# A minibinder for a Peptostreptococcus helix-turn-helix protein

Target, a helix-turn-helix domain-containing protein from Peptostreptococcus (possibly one domain of it): MLLNMKIARVKKNYTQIRLAEVTGISVPTIQRLEAGTADYTKTQYATLLNIASALDLTVDQLVQKEGD

Starting binder, 78 residues: SSKEERRLLFKIGALDWIDGLGEVGSSERVLRILEKSRERVKKEVEKTGSEEARLFFEILSMGIKSVRRLVARERANQ

Co-folded model of the target and the binder:
């Protein structure tokens, strides 16, 4: 799970659908990245940057895993 | 601090519940569930004035707006 991604989204009161809306990224992609079932290292950098920017995170912060 | 942590935990639970509704079927069904939930929460706010109920109402309202736009986009693409 990308815990920083989830917590930042929750702090903004965003559903996953709302985050998908804001970033232009599909809901399934948001869901898989956040749950850690998608390999973020195979995700385009522009996609990660859009999500990170929407959540006021750096890309490194976005992809930091739960407790790791 | 402790109040902020409880508030964050409540928001996590509320948003997890809404996000989990995607498993119940179509976006139209999700919208109906959210609208019914918001009606119940509105009544709870009127009866109790609960801070948690008000926060949930706001979160539901944002979620409903997003799902309405999703439903509209899906209908336009049919």
């Amino acid at each position: 799970m990308l815990l920083n991604m989830k917590i930042a989204r929750v702090k903004k009161n965003y559903t996953q659908i709302r985050l998908a809306e804001v970033t232009g990224i599909s809901v399934p992609t948001i869901q898989r990245l956040e749950a850690g079932t998608a390999d973020y290292t195979k995700t385009q950098y522009a996609t990660l940057l859009n999500i990170a920017s929407a959540l006021d995170l750096t890309v490194d912060q976005l992809v930091q895993k739960e407790g790791d | 601090s402790s109040k902020e942590e409880r508030r964050l935990l409540f928001k996590i639970g509320a948003l997890d519940w809404i996000d989990g509704l995607g498993e119940v079927g179509s976006s139209e069904r999700v919208l109906r569930i959210l609208e019914k939930s918001r009606e119940r929460v509105k009544k709870e706010v009127e009866k109790t004035g609960s801070e948690e109920a008000r926060l949930f109402f706001e979160i539901l309202s944002m979620g409903i707006k997003s799902v309405r736009r999703l439903v509209a986009r899906e209908r336009a693409n049919q």

The site runs from target Lys6 to Glu21, across two helical stretches and the Asn13–Tyr14–Thr15 loop between them. The binder faces it with helices 1 and 3. Every structure and binding outcome here is a computational prediction, not a measurement. Each mutant is compared with the parent sequence, meaning the best design so far, and all replacements are in the binder.

## Charged pairs and neighbouring side chains

Problem: In helix 1, binder Asp19 forms a salt bridge with target Arg9 and rests against Gln16, hydrogen-bonding to its backbone. In helix 3, binder Arg69 pairs with target Glu21 but lies near the positive Arg18. How does D19M + R69L fare?

Solution: It ranks far worse, and the binder cannot be placed reliably. Neither hydrophobic side chain can form a salt bridge, which probably outweighs any relief of repulsion from Arg18.

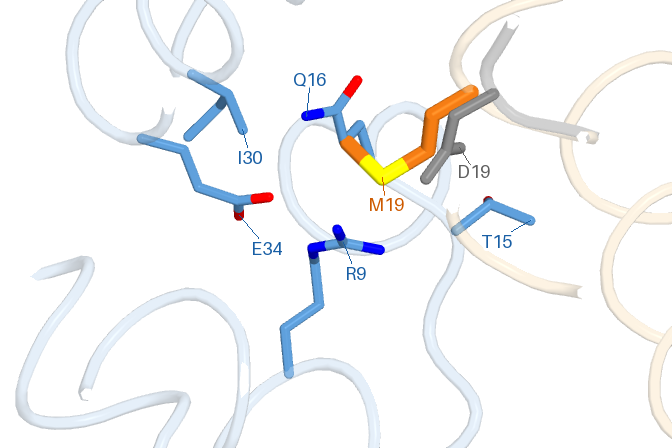
D19M overlaid on the parent's pose near target Arg9, Thr15 and Gln16, with the old side chain gray, the new one orange and target residues blue. Dashes in these pictures mark polar contacts in a single prediction; the text follows the consensus of the predictions, so the two can differ.

Problem: Binder Asp16, in helix 1, pairs with target Lys6, while binder Ile59, in helix 3, lies against target Asn13. What does D16Q + I59Q do?

Solution: Predicted affinity falls sharply, and no dependable pose emerges. Glutamine removes a charge at one position and makes the other polar, and either could be responsible.

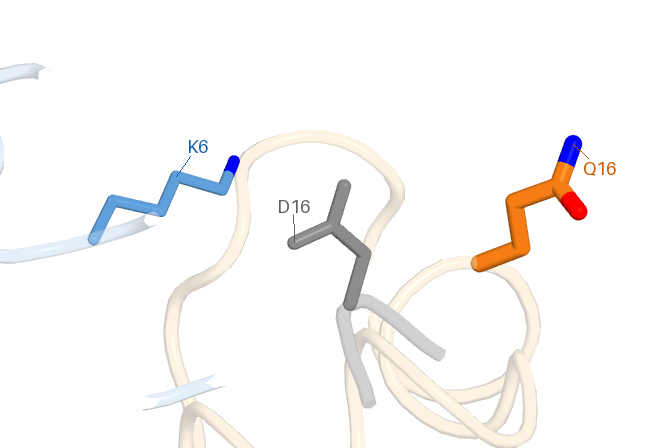
D16Q overlaid on the parent's pose beside target Lys6.

Problem: Binder Ile12, in helix 1, sits on target Ile7 and Val10. Binder Arg73, in helix 3, forms a salt bridge with target Glu21. What is expected of I12L + R73D?

Solution: The mutant scores far below the parent sequence, with its placement uncertain. Aspartate may repel Glu21, and leucine's different branching may fit the hydrophobic patch less well.

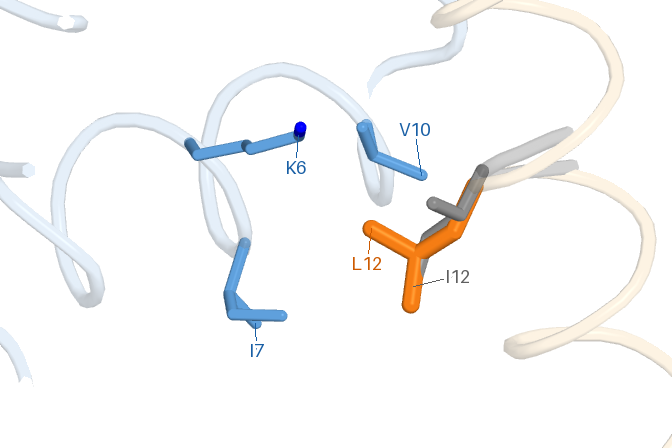
I12L with target Lys6, Ile7 and Val10.

Problem: I12F + D16E enlarges both the binder side chain on target Ile7 and Val10 and the acid paired with target Lys6. Does it help or hurt?

Solution: It is expected to hurt greatly, and the complex is not reliably modelled. Hydrophobicity and charge are both preserved, which suggests that size or reach matters at one or both positions.

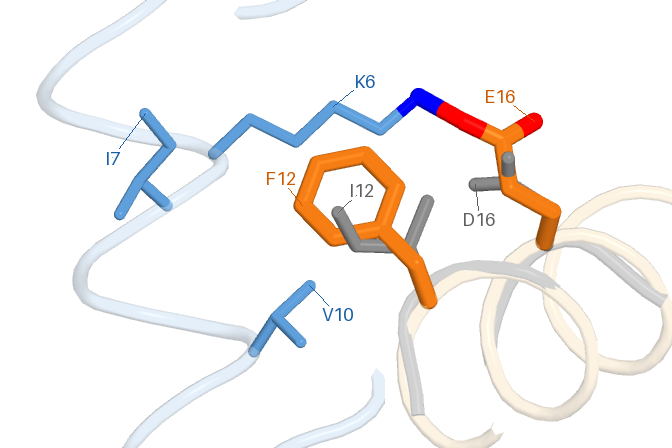
I12F and D16E with target Lys6, Ile7 and Val10.

Problem: D19N + V67A converts the binder's acid facing target Arg9 and Gln16 into an amide. It also shortens Val67 in helix 3, which only grazes target Ile17. How does it rank?

Solution: Far worse, with no trustworthy binding mode. Asparagine resembles aspartate in shape but cannot form the salt bridge. That is a plausible cause, although alanine's effect is not isolated.

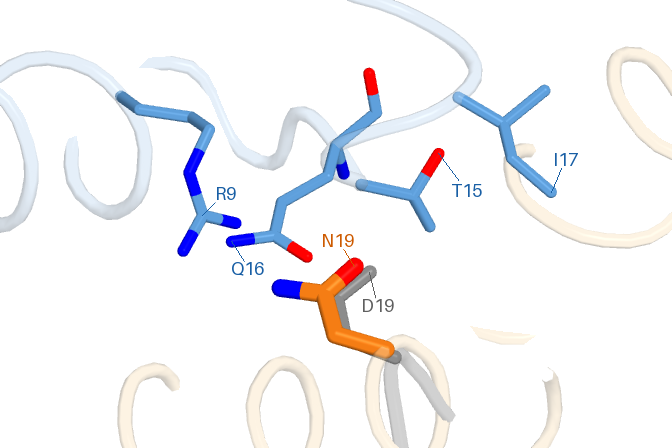
D19N overlaid on the parent's pose near target Arg9, Gln16 and Ile17.

Problem: D19L + R69K puts leucine at the binder's contact with target Arg9 and Gln16, and lysine in place of the arginine paired with target Glu21. What follows?

Solution: Predicted affinity drops steeply, and the pose is unresolved. Lysine could in principle still pair with Glu21, so suspicion falls more on the loss of Asp19's polar bonds.

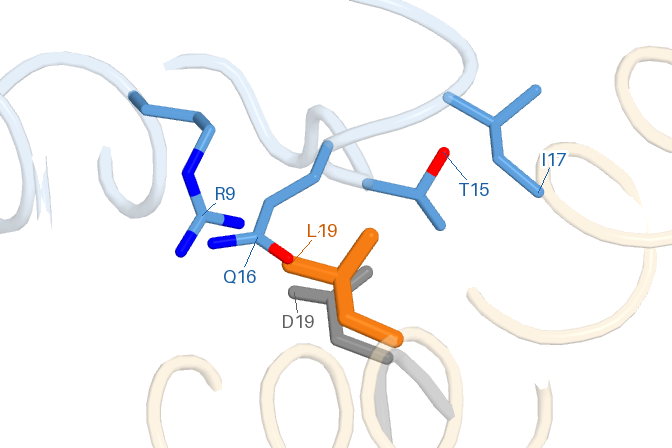
D19L overlaid on the parent's pose near target Arg9, Thr15 and Gln16.

Problem: I12L + I59S replaces the binder isoleucine on target Ile7 and Val10 and the one against target Asn13. How does this mutant compare?

Solution: It scores far below the parent sequence and has no well-defined placement. Serine probably covers less of Asn13. I12L has now appeared in two poorly ranked mutants, but each partner replacement could explain its result.

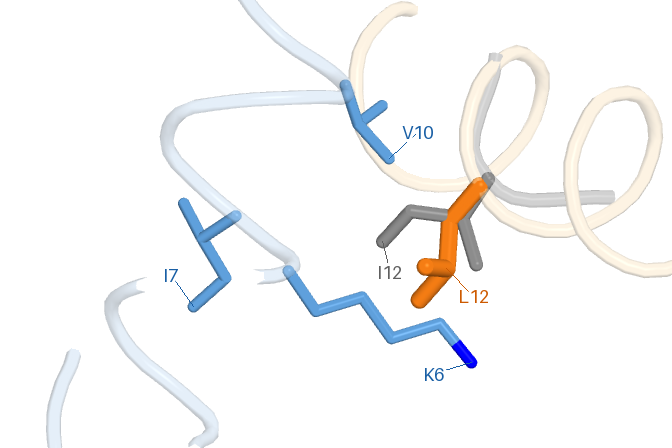
I12L beside target Ile7 and Val10, with Lys6 also drawn.

## The leucines of helix 1, with positions in helix 3

Problem: Binder Leu8 leans on target Lys11. Binder Ser66, in helix 3, touches target Arg18 and hydrogen-bonds to Glu21. What does L8F + S66A do?

Solution: It is expected to reduce affinity greatly, and no reliable complex is found. Alanine lacks the hydroxyl that bonds to Glu21, and the aromatic ring may not suit Leu8's space.

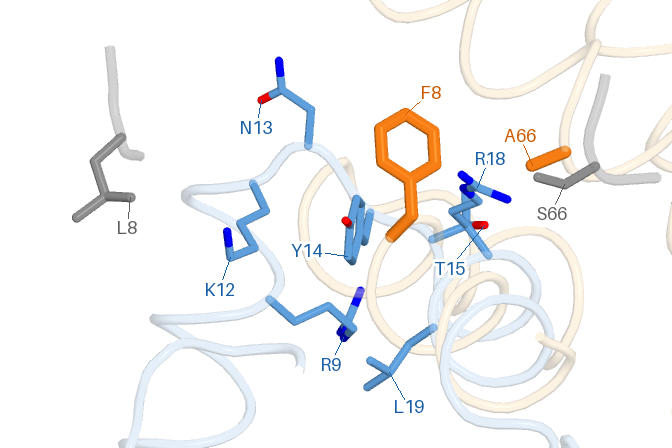
S66A and L8F overlaid on the parent's pose, with target residues including Lys12, Asn13 and Arg18.

Problem: Binder Leu15 nestles against target Val10, Asn13, Tyr14 and Thr15. L8I + L15H replaces it along with the leucine on target Lys11. What is the outcome?

Solution: The mutant ranks far worse, leaving the binder's position in doubt. A flat, polar histidine may fit the target loop less well than leucine, though the altered branching at position 8 could contribute.

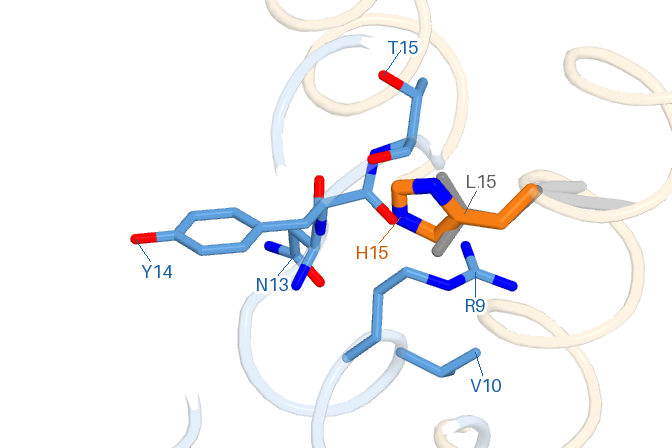
L15H overlaid on the parent's pose near target Val10, Asn13, Tyr14 and Thr15.

Problem: L15Y + V67L enlarges the binder residue against target Val10 and the loop, as well as the one brushing target Ile17. Which way does predicted affinity move?

Solution: It falls a long way. Tyr15 keeps leucine's partners and adds a hydrogen bond to the backbone of target Asn13, while Leu67 still only brushes Ile17. However, binder Ile12 loses target Val10, binder Lys11 loses its bond to the backbone of target Lys11, and binder Asp19 comes near the negative target Glu34. The larger ring may shift helix 1, costing more than the new bond supplies.

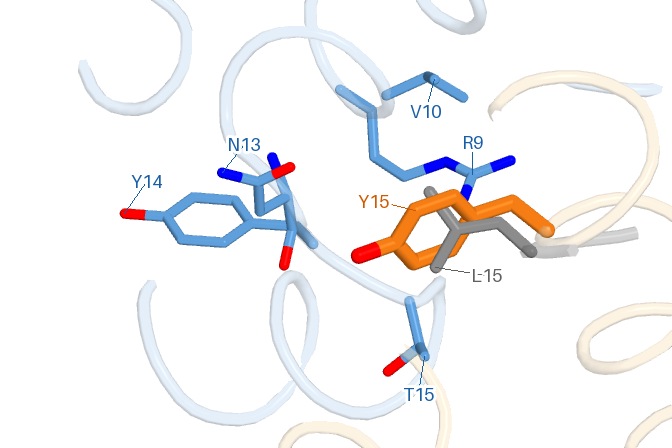
L15Y with target Val10, Asn13, Tyr14 and Thr15.

Problem: Binder Leu15 contacts target Val10 and the loop, and binder Leu70, in helix 3, contacts target Ile17. How does L15E + L70Y fare?

Solution: It is expected to hurt badly, and the modelled placement is unreliable. Burying an acid against Val10 is probably costly, and tyrosine may crowd Ile17.

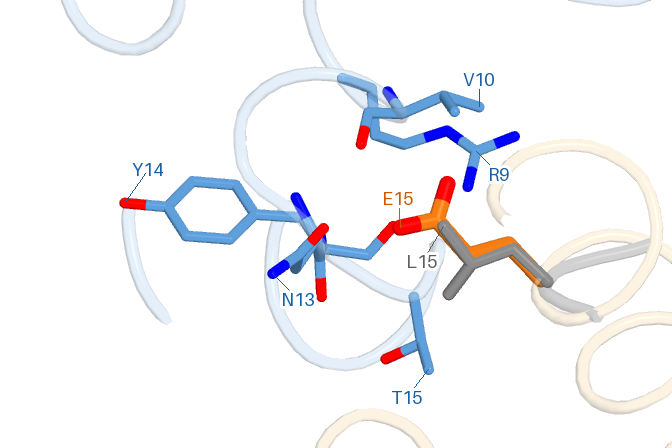
L15E overlaid on the parent's pose near target Val10, Asn13, Tyr14 and Thr15.

## The rim of the interface

Problem: Neither binder Gly25, in a loop, nor binder Glu58, in helix 3, has a consistent contact with the target. What does G25L + E58P do?

Solution: It ranks better and becomes the parent sequence. Neither new residue makes a steady contact, but binder Met62 gains one with target Arg18, and binder Lys11 loses its bond to the backbone of target Lys11. These contacts do not clearly explain the gain. Proline usually disturbs a helix, so a small adjustment of helix 3 is one possibility.

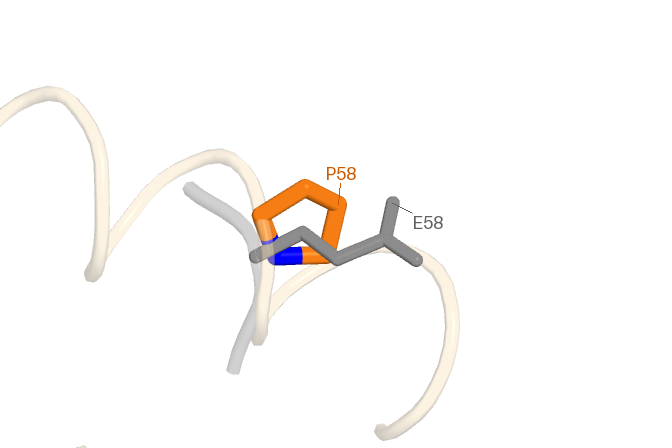
E58P, with no target residue close enough to be drawn.

Problem: Binder Gly22, in helix 1, makes no steady target contact, and binder Val67 lightly touches target Ile17. What is expected of G22A + V67Q?

Solution: The mutant scores above its parent, and both replacements are carried forward. Ala22 and Gln67 each graze Ile17. Alanine favors a helix more than glycine does, as glutamine does compared with valine, so steadier helices may be the reason. Neither replacement can take the credit alone.

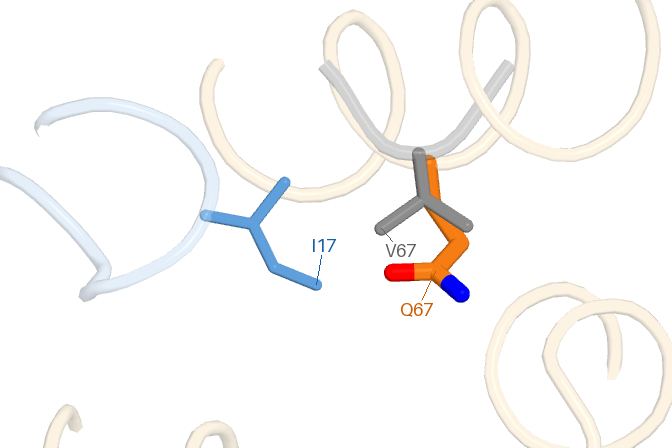
V67Q beside target Ile17.

## The central face of helix 1

Problem: L15A + D19E shrinks the binder residue against target Val10 and the loop, and lengthens the acid bonded to target Arg9 and the Gln16 backbone. How does it rank?

Solution: It ranks far worse. Ala15 loses the loop and only just reaches Val10. Glu19 keeps the Arg9 salt bridge and still touches Gln16, but loses the backbone bond. Binder Ile12 leaves target Ile7, which binder Leu8 now meets, and binder Pro58 and Met62 gain contact with target Asn13. These additions apparently cannot make up for the lost fit in the centre.

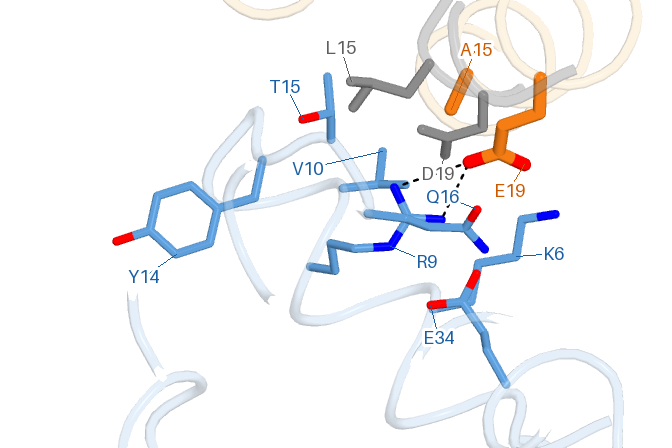
D19E and L15A with target residues including Arg9, Val10, Tyr14, Thr15 and Gln16.

Problem: L15I + L70I swaps two binder leucines for their isomer. Leu15 lies against target Val10 and the loop, while Leu70 now only skims target Ile17. What happens?

Solution: Predicted affinity falls, though less steeply than for the previous mutant. Ile70 sits more firmly on Ile17, and binder Asp19 gains contact with target Thr15. Ile15 keeps Val10 and Asn13 but loses Tyr14 and Thr15, which suggests that leucine's branching pattern suits the loop better.

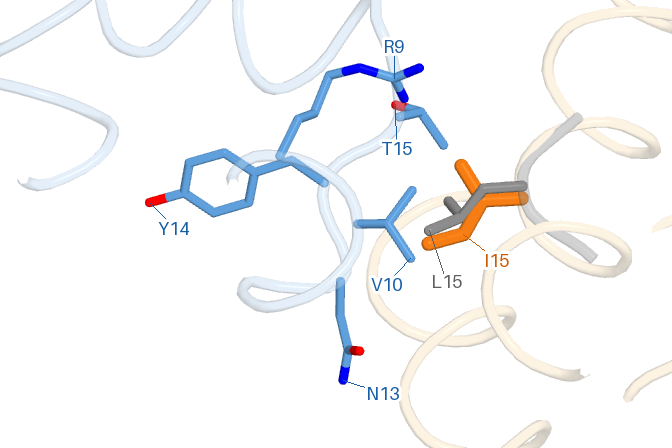
L15I with target Val10, Asn13, Tyr14 and Thr15.

Problem: Binder Lys11 rests on target Val10 and hydrogen-bonds to Asn13, and binder Asp16 pairs with target Lys6. How does K11R + D16L compare with the parent sequence?

Solution: It scores far below, without a credible pose. Leucine cannot pair with Lys6, and arginine, though still positive, may not reproduce lysine's fit.

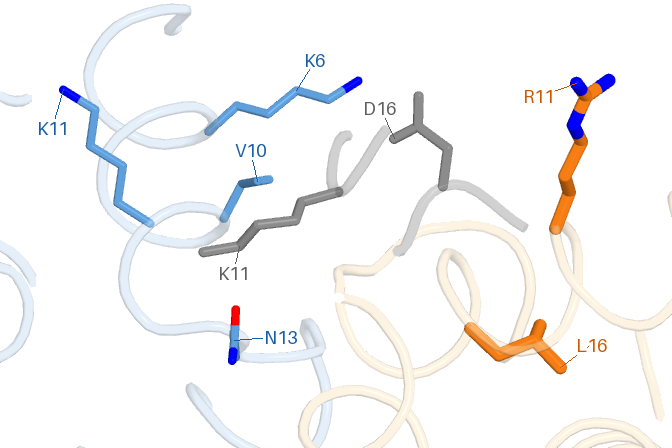
K11R and D16L overlaid on the parent's pose near target Lys6, Val10, Lys11 and Asn13.

Problem: K11I + D16N replaces the binder lysine that meets target Val10 and Asn13, and neutralizes the partner of target Lys6. What is the effect?

Solution: It is expected to reduce affinity severely, and the binding mode is uncertain. Isoleucine's side chain cannot hydrogen-bond to Asn13, and asparagine cannot form a salt bridge. Both losses may matter.

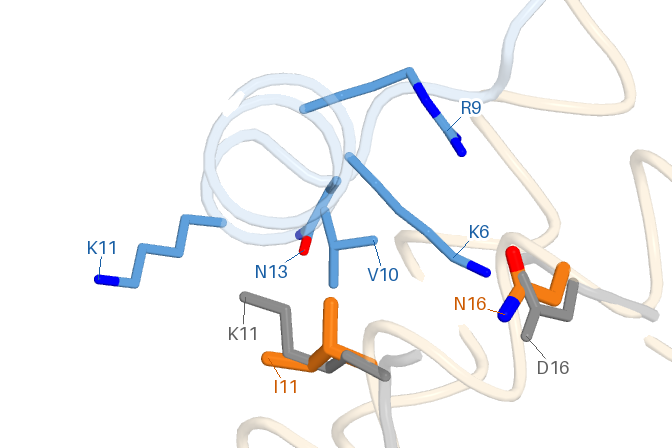
K11I and D16N overlaid on the parent's pose near target Lys6, Val10 and Asn13.

## What this target wants from a binder

The best design carries G22A + G25L + E58P + V67Q. It ranks far better than the start, and its interface is predicted with confidence.

Final binder: SSKEERRLLFKIGALDWIDGLAEVLSSERVLRILEKSRERVKKEVEKTGSEEARLFFPILSMGIKSQRRLVARERANQ

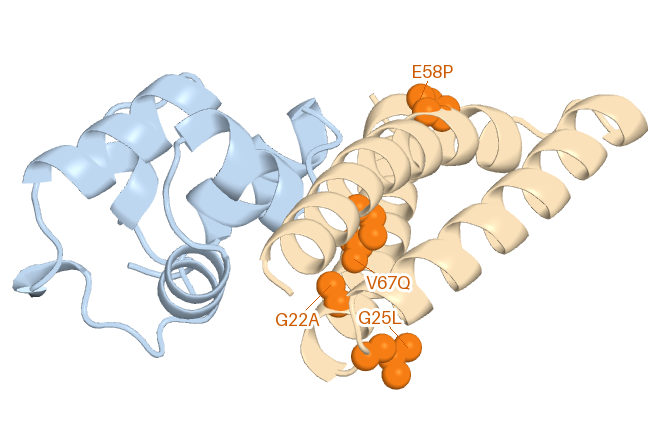
The final complex, with the target pale blue, the binder pale orange and side chains that differ from the start as orange spheres.

Because replacements were always paired, preferences at single positions are inferences. On helix 1, the predictions favor short acids at binder positions 16 and 19, with Asp16 facing target Lys6 and Asp19 facing target Arg9 and the Gln16 backbone. Every mutant that neutralizes or lengthens either acid ranks far worse.

The predictions also favor closely fitted aliphatic side chains: binder Ile12 on target Ile7 and Val10, and binder Leu15 against Val10 and the Asn13–Thr15 loop. Mutants with smaller, aromatic, charged or differently branched residues at position 15 all score below their parents. Binder Lys11 adds a long chain over target Val10 and a polar tip for Asn13, and binder Ile18 rests on target Thr15.

On helix 3, the favored design keeps hydrophobic Ile59 against target Asn13 and Met62 against target Tyr14 and Arg18. The hydroxyl of binder Ser66 and the positive charge of binder Arg69 both engage target Glu21.

Overall, the predictions favor keeping these contacts and avoiding lost charge pairs, an acid near Glu21, or extra bulk in the centre. The predicted gains come from positions that scarcely touch the target, where replacements may steady or adjust the binder's own structure.